# Designing a minibinder against a bacterial carbonic anhydrase

The target is a bacterial carbonic anhydrase, an enzyme that interconverts carbon dioxide and bicarbonate.

Target sequence: MDSSRTLLEHNRQWAARIKADDPTFFEQLSAQQTPEYLWIGCSDSRVPANQILGMMPGEIFVHRNIANVVIHTDLNCQSVIQYAIEVLKVKHVIVCGHYGCGGVMAAMGSSQFGLIDNWLRNIKDVYRRHASELDALSDEAERVNKLCEYNVLAQLENVCHTTTIQNAWARGQELHVHGWIYSVRDGLIRDLRSTVSAPDQLATVYQVECELPSPDA

The site is largely helical, presenting Leu75, Asn76, Ser79, Val80, Gln82, Tyr83 and Val87. A strand running from Phe61 to Arg64 and the loop residues Gln33, Thr73 and Asp74 complete it.

Starting binder sequence: SNISQEEYEQIVIDEAEILAATGERTDIFDGVGAVGNLLLATDSAESKRRLFRAMKKIIDGVEDPPLKEFLERLAERAFRNSMRELAEKLS

Co-folded model of the target and the binder:
């Protein structure tokens, strides 16, 4: 059986089911997209945002990279955040990692992988900040999973520290930044209970003096 | 293998054009972002100008007007700021 031809047939069936339920769905989707959510997740094929959340196309805006890292100088991730906040006006940003993340595991080792090594150092920095707690864990798998959680929290902080997010709060835009973690073992997302919804939840050193809209505009 | 910086830049541009041609928002961001990251990283003014022209060409093909307008502003600001920083570094 030609597996690529099977995928095209599955696509036809999928589109037909959606059109049967709502004949205007694809026309409406192509004309406008107003998601309430931005998802920043891992590229791991086992962690597809729409399927995990039971969402249709257009309901969630998605960015994926290795280990759900948010680097301040990464034009891809940062432009996605800016577009989601300023143009799409999402109300929620979700940083969602997953247990057993290959990028996190790679960051804990000393092997070379090439250019990704520089990317992984962002995760090594997270390890360093939590080294006493992580080194106290005797089980390697437990240590990996704890670092997965710390990494989500660190990247959540990086989102919140951006001028984009802080300006949104300053102009009164409703915006919540969540830290979640997914387990491929049971298919469930766990809330790390670290949601940030206002600038006063940030450490003072990261707070910026925000540009407010002109009263005349 | 021995490829020049210009040859490497062209490979990134070609891949970005392929991604952007899908019309999917995620792919457009991935393509524009890849070229933009390379623009920000290079220390060559010639490379920055070449990469900026490539970004503009990709963005010109975007059919979603709010997205196109956003990306146009993004690319212009990234290029202008990057060229200013390079000029300061070389002075």
């Amino acid at each position: 059986m030609d597996s690529s031809r099977t995928l095209l047939e599955h696509n036809r069936q999928w589109a037909a089911r959606i059109k049967a339920d709502d004949p205007t769905f694809f026309e409406q989707l192509s004309a406008q997209q107003t998601p309430e959510y931005l998802w920043i997740g891992c590229s791991d094929s086992r962690v597809p945002a729409n399927q995990i959340l039971g969402m249709m196309p257009g309901e969630i805006f998605v960015h994926r990279n290795i280990a759900n890292v948010v680097i301040h100088t990464d034009l891809n991730c940062q432009s996605v955040i800016q577009y989601a906040i300023e143009v799409l006006k999402v109300k929620h940003v979700i940083v969602c990692g997953h247990y057993g993340c290959g990028g996190v595991m790679a960051a804990m080792g000393s092997s070379q992988f090439g250019l990704i090594d520089n990317w992984l150092r962002n995760i090594k920095d997270v390890y360093r900040r939590h080294a006493s707690e992580l080194d106290a864990l005797s089980d390697e798998a437990e240590r990996v999973n704890k670092l997965c959680e710390y990494n989500v929290l660190a990247q959540l902080e990086n989102v919140c520290h951006t001028t984009t997010i802080q300006n949104a709060w300053a102009r009164g835009q409703e915006l919540h930044v969540h830290g979640w973690i997914y387990s491929v073992r049971d298919g469930l997302i766990r809330d790390l209970r670290s949601t940030v919804s206002a600038p006063d939840q940030l450490a003072t050193v990261y707070q910026v003096e925000c540009e407010l809209p002109s009263p005349d505009a | 293998s021995n490829i020049s910086q210009e040859e490497y830049e062209q490979i990134v541009i070609d891949e970005a054009e392929i991604l952007a041609a899908t019309g999917e928002r995620t792919d457009i961001f991935d393509g524009v972002g890849a070229v933009g990251n390379l623009l920000l990283a290079t220390d060559s003014a010639e490379s920055k100008r070449r990469l900026f022209r490539a970004m503009k060409k990709i963005i010109d093909g975007v059919e979603d007007p709010p997205l196109k307008e956003f990306l146009e502003r993004l690319a212009e600001r990234a290029f202008r700021n990057s060229m200013r920083e390079l000029a300061e570094k070389l002075s």

This 91-residue binder meets the site with its second and fourth helices. Each variant makes one substitution in the template, meaning the best design so far, and is compared with it. All structures and binding effects here are computed, and none is measured.

## G33L

If G33L is tested, it is predicted to fall far behind the template. The binder's Gly33, in helix 2, only grazes the target's Leu75 and Asn76, and with leucine there is no reliable model of the complex. Glycine probably allows a close approach that leaves no room for a large side chain.

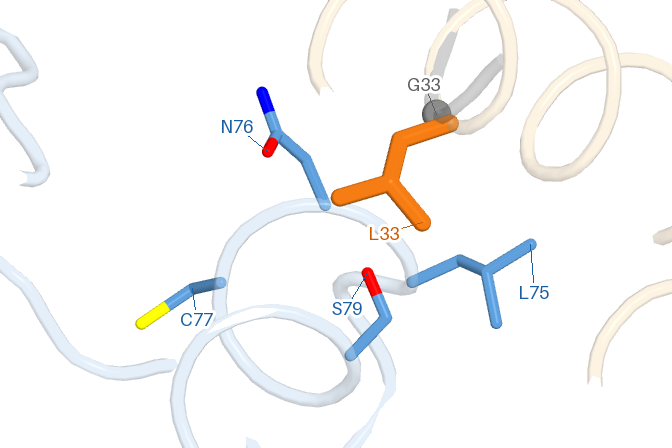
G33L laid onto the template's pose near the target's Leu75, Asn76 and Ser79, with the old side chain gray, the new one orange and target residues blue. Throughout, dashed lines are the polar contacts of just the one model drawn; a bond that most other predictions lack is treated as absent in the text.

## L67F

For predicted binding, L67F is strongly detrimental. The binder's Leu67, in helix 4, rests against the target's Tyr83, whereas the phenylalanine variant cannot be placed with confidence. Aromatic rings often pair well, but this spot may not accommodate a broad, rigid one.

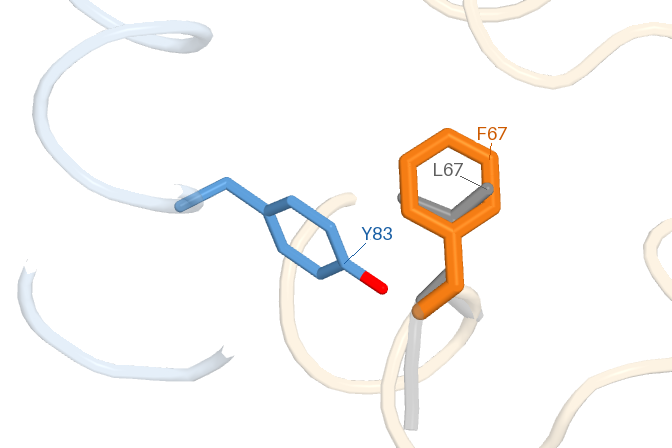
L67F laid onto the template's pose beside the target's Tyr83.

## L67M

As I read the prediction, L67M is a gain for binding. Methionine keeps leucine's contact with the target's Tyr83, and the binder's Arg25 picks up a contact with the target's Leu88. An unbranched, flexible side chain may settle more comfortably against the tyrosine ring. This variant becomes the template.

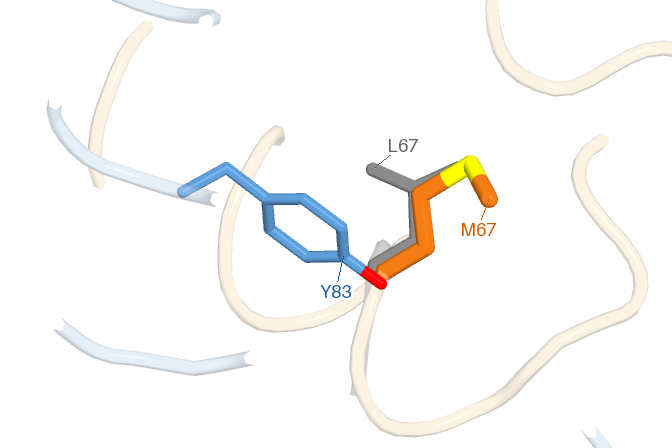
L67M beside the target's Tyr83.

## M67I

If M67I is tested, it is expected to trail the template badly. Where the binder's Met67 lies against the target's Tyr83, isoleucine leaves the binding mode uncertain. All four residues tried here are hydrophobic, so shape is the likely discriminator: isoleucine branches next to the backbone and may fit the helix or the tyrosine poorly.

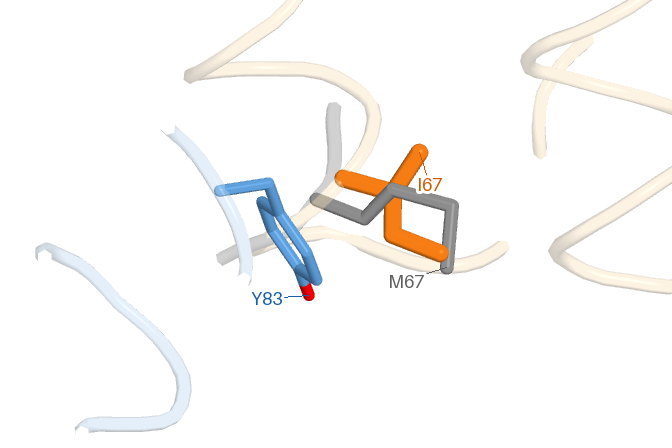
M67I next to the target's Tyr83.

## A78N

For binding to the target, A78N is predicted to be about neutral. The binder's Ala78, in helix 4, has no consistent target contact, and asparagine merely brushes the target's Leu75. The position seems to lie at the rim of the interface. The template keeps alanine.

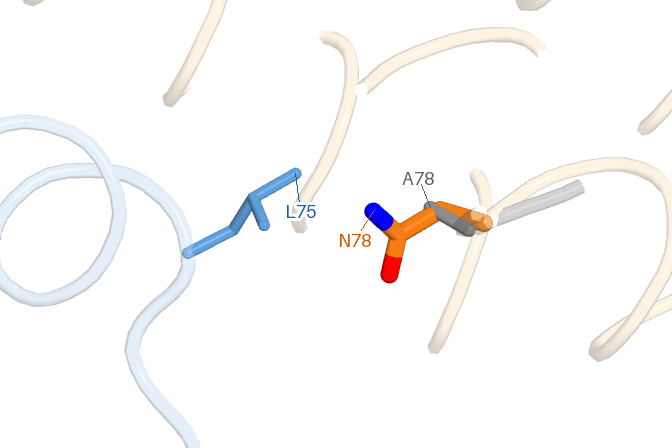
A78N near the target's Leu75.

## N37H

I read N37H as a large loss for predicted binding. The binder's Asn37, in helix 2, hydrogen-bonds to the target's Asp74 and to the backbone of Leu75, and nestles against both residues. With histidine, no dependable pose emerges. Its ring can form hydrogen bonds, but probably not with the geometry of the smaller amide.

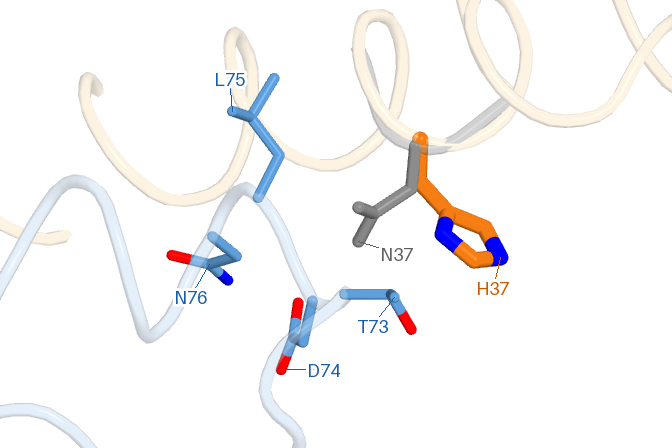
N37H laid onto the template's pose near the target's Thr73, Asp74, Leu75 and Asn76.

## L74W

Put to the test, L74W should rank far below the template, according to the prediction. The binder's Leu74, in helix 4, sits against the target's Leu75 and Ser79, while the tryptophan variant has no convincing docked arrangement. The indole is probably too bulky for a space that leucine already fills.

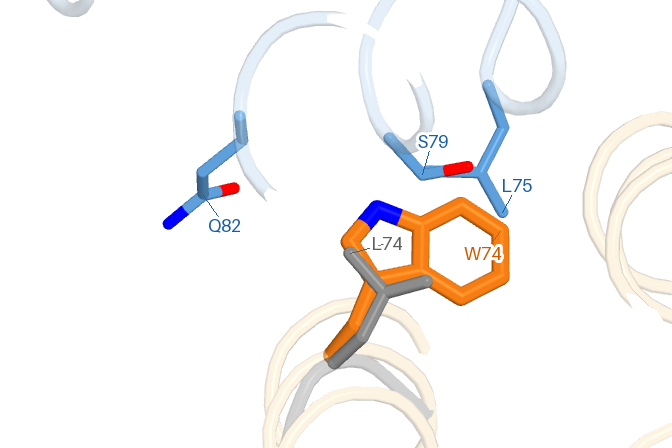
L74W laid onto the template's pose near the target's Leu75, Ser79 and Gln82.

## N37R

For modelled binding, N37R is very harmful. It removes the binder's amide that bonds to the target's Asp74 and Leu75 backbone, and the complex is no longer confidently predicted. Arginine might seem a natural partner for aspartate, but this result and that of histidine suggest that compact hydrogen-bonding geometry matters more than complementary charge.

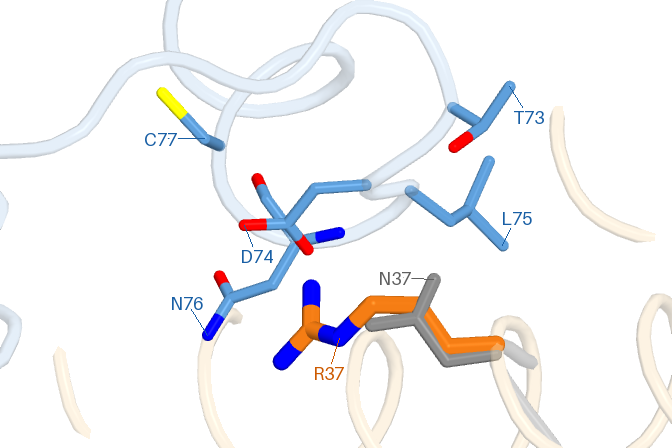
N37R laid onto the template's pose near the target's Thr73, Asp74, Leu75 and Asn76.

## F70E

By my reading, F70E is a severe computed loss for binding. The binder's Phe70, in helix 4, spreads across the target's Gln82, Tyr83 and Val87, and the glutamate variant finds no trustworthy pose. The likely cost is twofold: a broad nonpolar face disappears, and a charge arrives where it would be partly shielded from water.

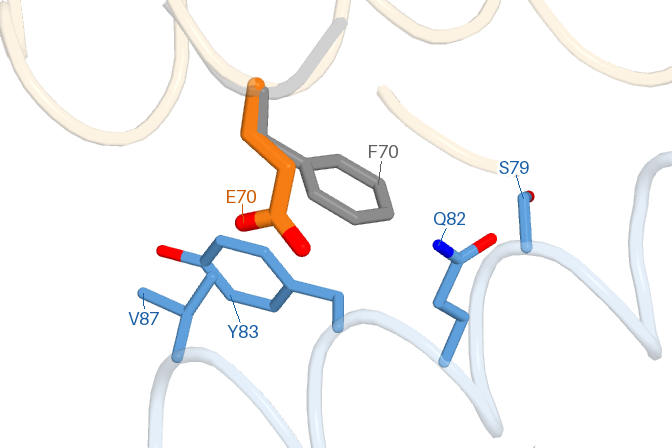
F70E laid onto the template's pose near the target's Ser79, Gln82, Tyr83 and Val87.

## T26E

If T26E is tested, it is predicted to come out ahead of the template. The binder's Thr26, in helix 2, hydrogen-bonds to the backbone of the target's Val62. Glutamate instead lies against Val62 and forms a salt bridge with the target's Arg64. That charge pair plausibly outweighs the loss of both the hydrogen bond and the binder's Arg25 contact with the target's Leu88. The template now carries T26E+L67M.

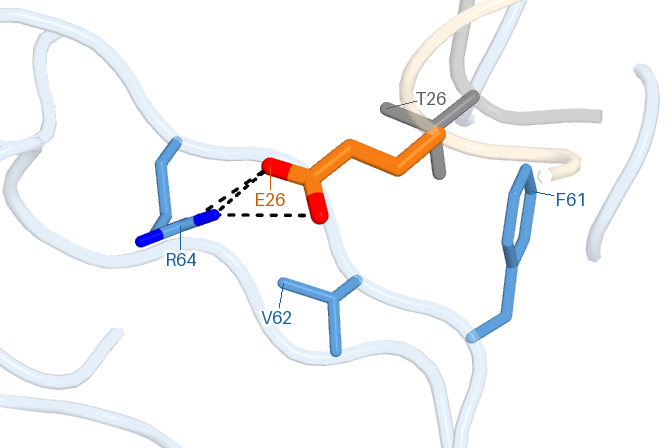
T26E beside the target's Phe61, Val62 and Arg64.

## A34S

For predicted binding, A34S is essentially neutral. The binder's Ala34, in helix 2, makes no lasting target contact. Serine just reaches the target's Asn76, and the binder's Asn37 gains some packing against the target's Asp74. These small additions apparently count for little, and alanine stays.

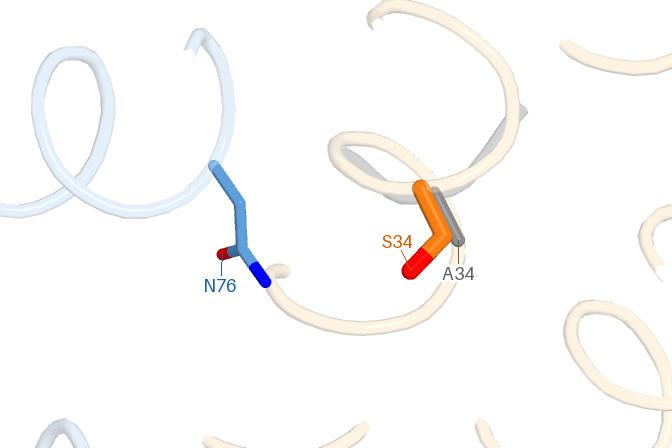
A34S near the target's Asn76.

## L74R

I take L74R to be a major loss for modelled binding. The binder's Leu74 covers the target's Leu75 and Ser79, but with arginine the pose is unresolved. Together with tryptophan, this suggests that the position needs a nonpolar side chain of moderate size, and arginine is both long and charged.

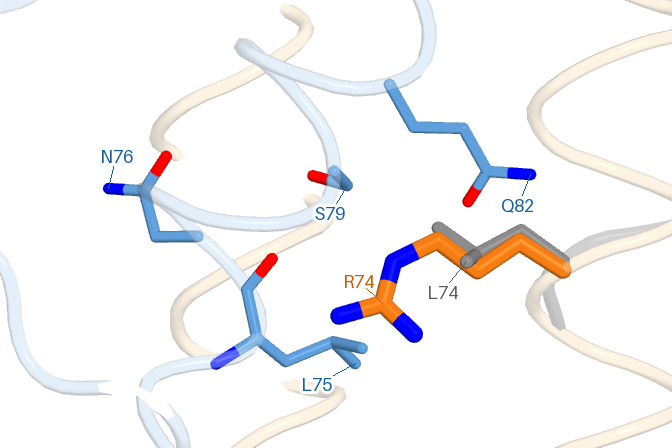
L74R laid onto the template's pose near the target's Leu75, Asn76, Ser79 and Gln82.

## R25P

In a test, R25P is expected to outperform the template. The binder's Arg25, in helix 2, hydrogen-bonded to the target's Gln33 in the starting design, but in this template it only leans on the target's Phe61. Proline does the same, so the contacts do not explain the gain. One possibility is that its rigid ring steadies this part of the binder while offering Phe61 a compact nonpolar surface. The template becomes R25P+T26E+L67M.

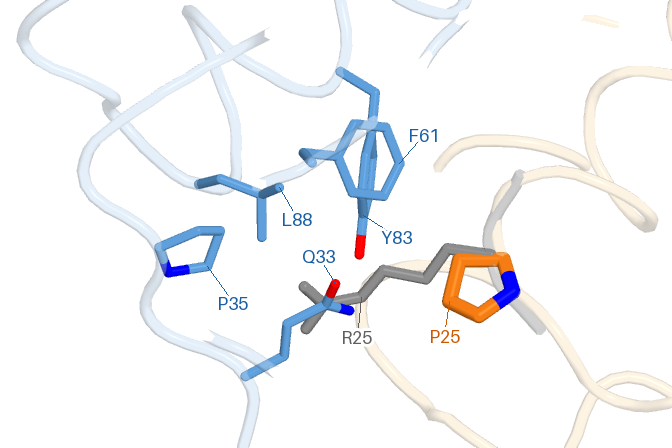
R25P with the target's Gln33, Phe61, Tyr83 and Leu88.

## F70R

For binding to the target, F70R is computed to be highly detrimental. In this template the binder's Phe70 touches the target's Ser79, Gln82, Tyr83 and Val87, and replacing it with arginine gives no credible complex. Since glutamate also fares badly, this patch appears unsuited to a charge of either sign.

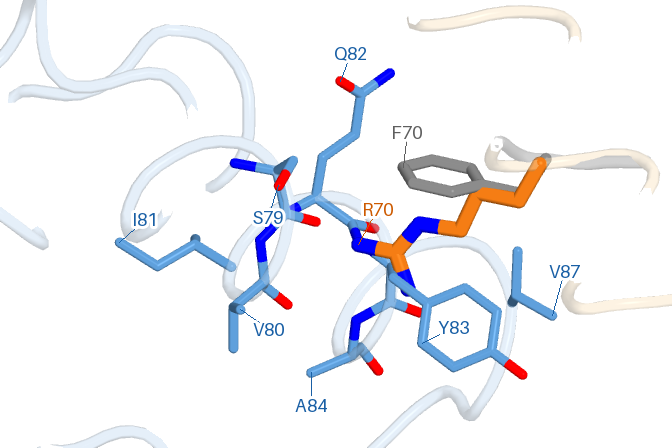
F70R laid onto the template's pose near the target's Ser79, Gln82, Tyr83 and Val87.

## F70V

The way I read the model, F70V is a heavy loss for binding. Valine keeps the binder's position 70 nonpolar, yet it too yields no reliable pose. It is probably too short to span the target surface from Ser79 to Val87 as phenylalanine does, so hydrophobicity alone seems insufficient.

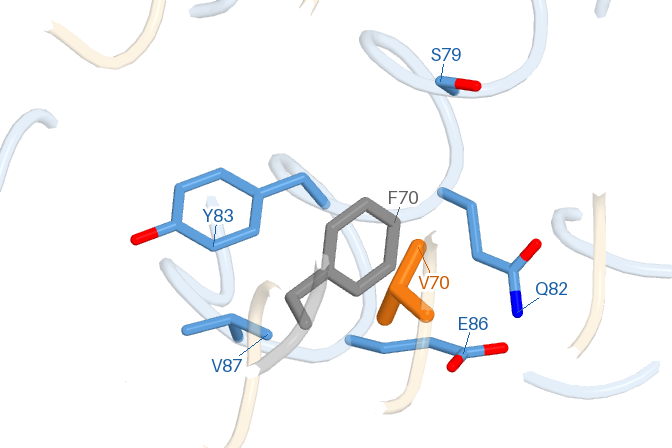
F70V near the target's Ser79, Gln82, Tyr83 and Val87.

## A78N on the current template

Tested on this template, A78N is predicted to come out roughly level with it. As before, the binder's Ala78 makes no regular contact and asparagine only skims the target's Leu75. The substitutions in helix 2 have not changed that picture, and alanine is retained.

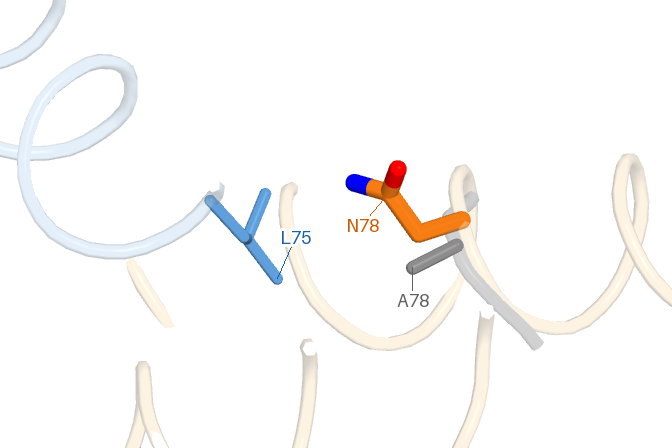
A78N beside the target's Leu75.

## E26W

For predicted binding, E26W is sharply unfavorable. The binder's Glu26 lies against the target's Val62 and pairs with Arg64, whereas tryptophan hardly reaches Val62 and forms no salt bridge. The binder's Leu40 also loses its contact with the target's Leu75, hinting at a wider shift. Threonine and glutamate each make a polar interaction here, and bulk seems a poor replacement.

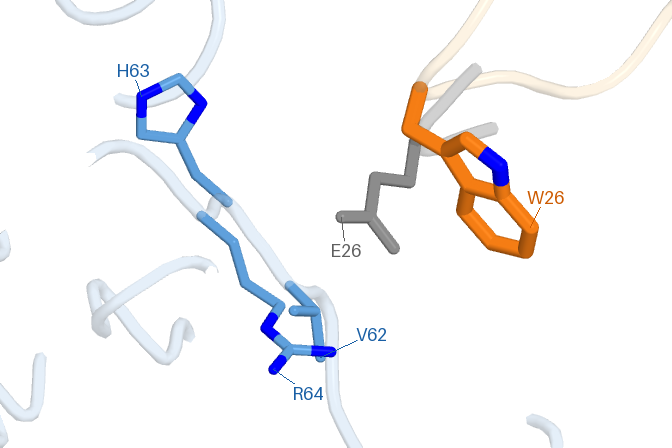
E26W near the target's Val62, His63 and Arg64.

## The resulting design

The best design overall is R25P+T26E+L67M. It is predicted to bind far better than the starting design, and its interface is modelled with confidence.

Final binder sequence: SNISQEEYEQIVIDEAEILAATGEPEDIFDGVGAVGNLLLATDSAESKRRLFRAMKKIIDGVEDPPMKEFLERLAERAFRNSMRELAEKLS

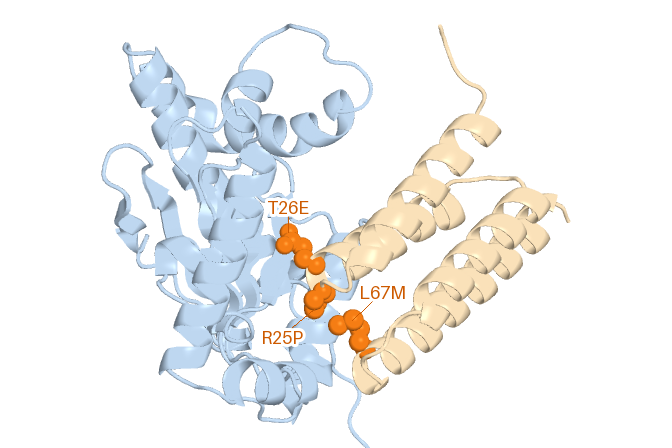
The whole final complex, with the target pale blue, the binder pale orange and the side chains that differ from the start as orange spheres.

## What this target wants from a binder

The predictions favor a nonpolar center of well-matched shapes. The binder needs a broad ring such as Phe70 over the target's Ser79, Gln82, Tyr83 and Val87, and a medium aliphatic residue such as Leu74 against the target's Leu75 and Ser79. At binder position 67, flexible methionine suits the target's Tyr83 best, with leucine second.

Along the binder's helix 2, they favor Pro25 against the target's Phe61, an acidic Glu26 facing the target's Arg64, and the compact amide of Asn37 bonding to the target's Asp74 and Leu75 backbone.

Three other binder residues contribute but were never varied, so their best identities are unknown. Phe29 contacts the target's Phe61, Ser79, Val80 and Tyr83, Asp30 hydrogen-bonds to the target's Asn76, and Leu40 touches the target's Leu75. Small polar substitutions at binder positions 34 and 78 make little predicted difference.

Within the binder, the predictions argue against added bulk at Gly33, tryptophan at 26, histidine or arginine at 37, phenylalanine or isoleucine at 67, charged or small residues at 70, and large or charged residues at 74.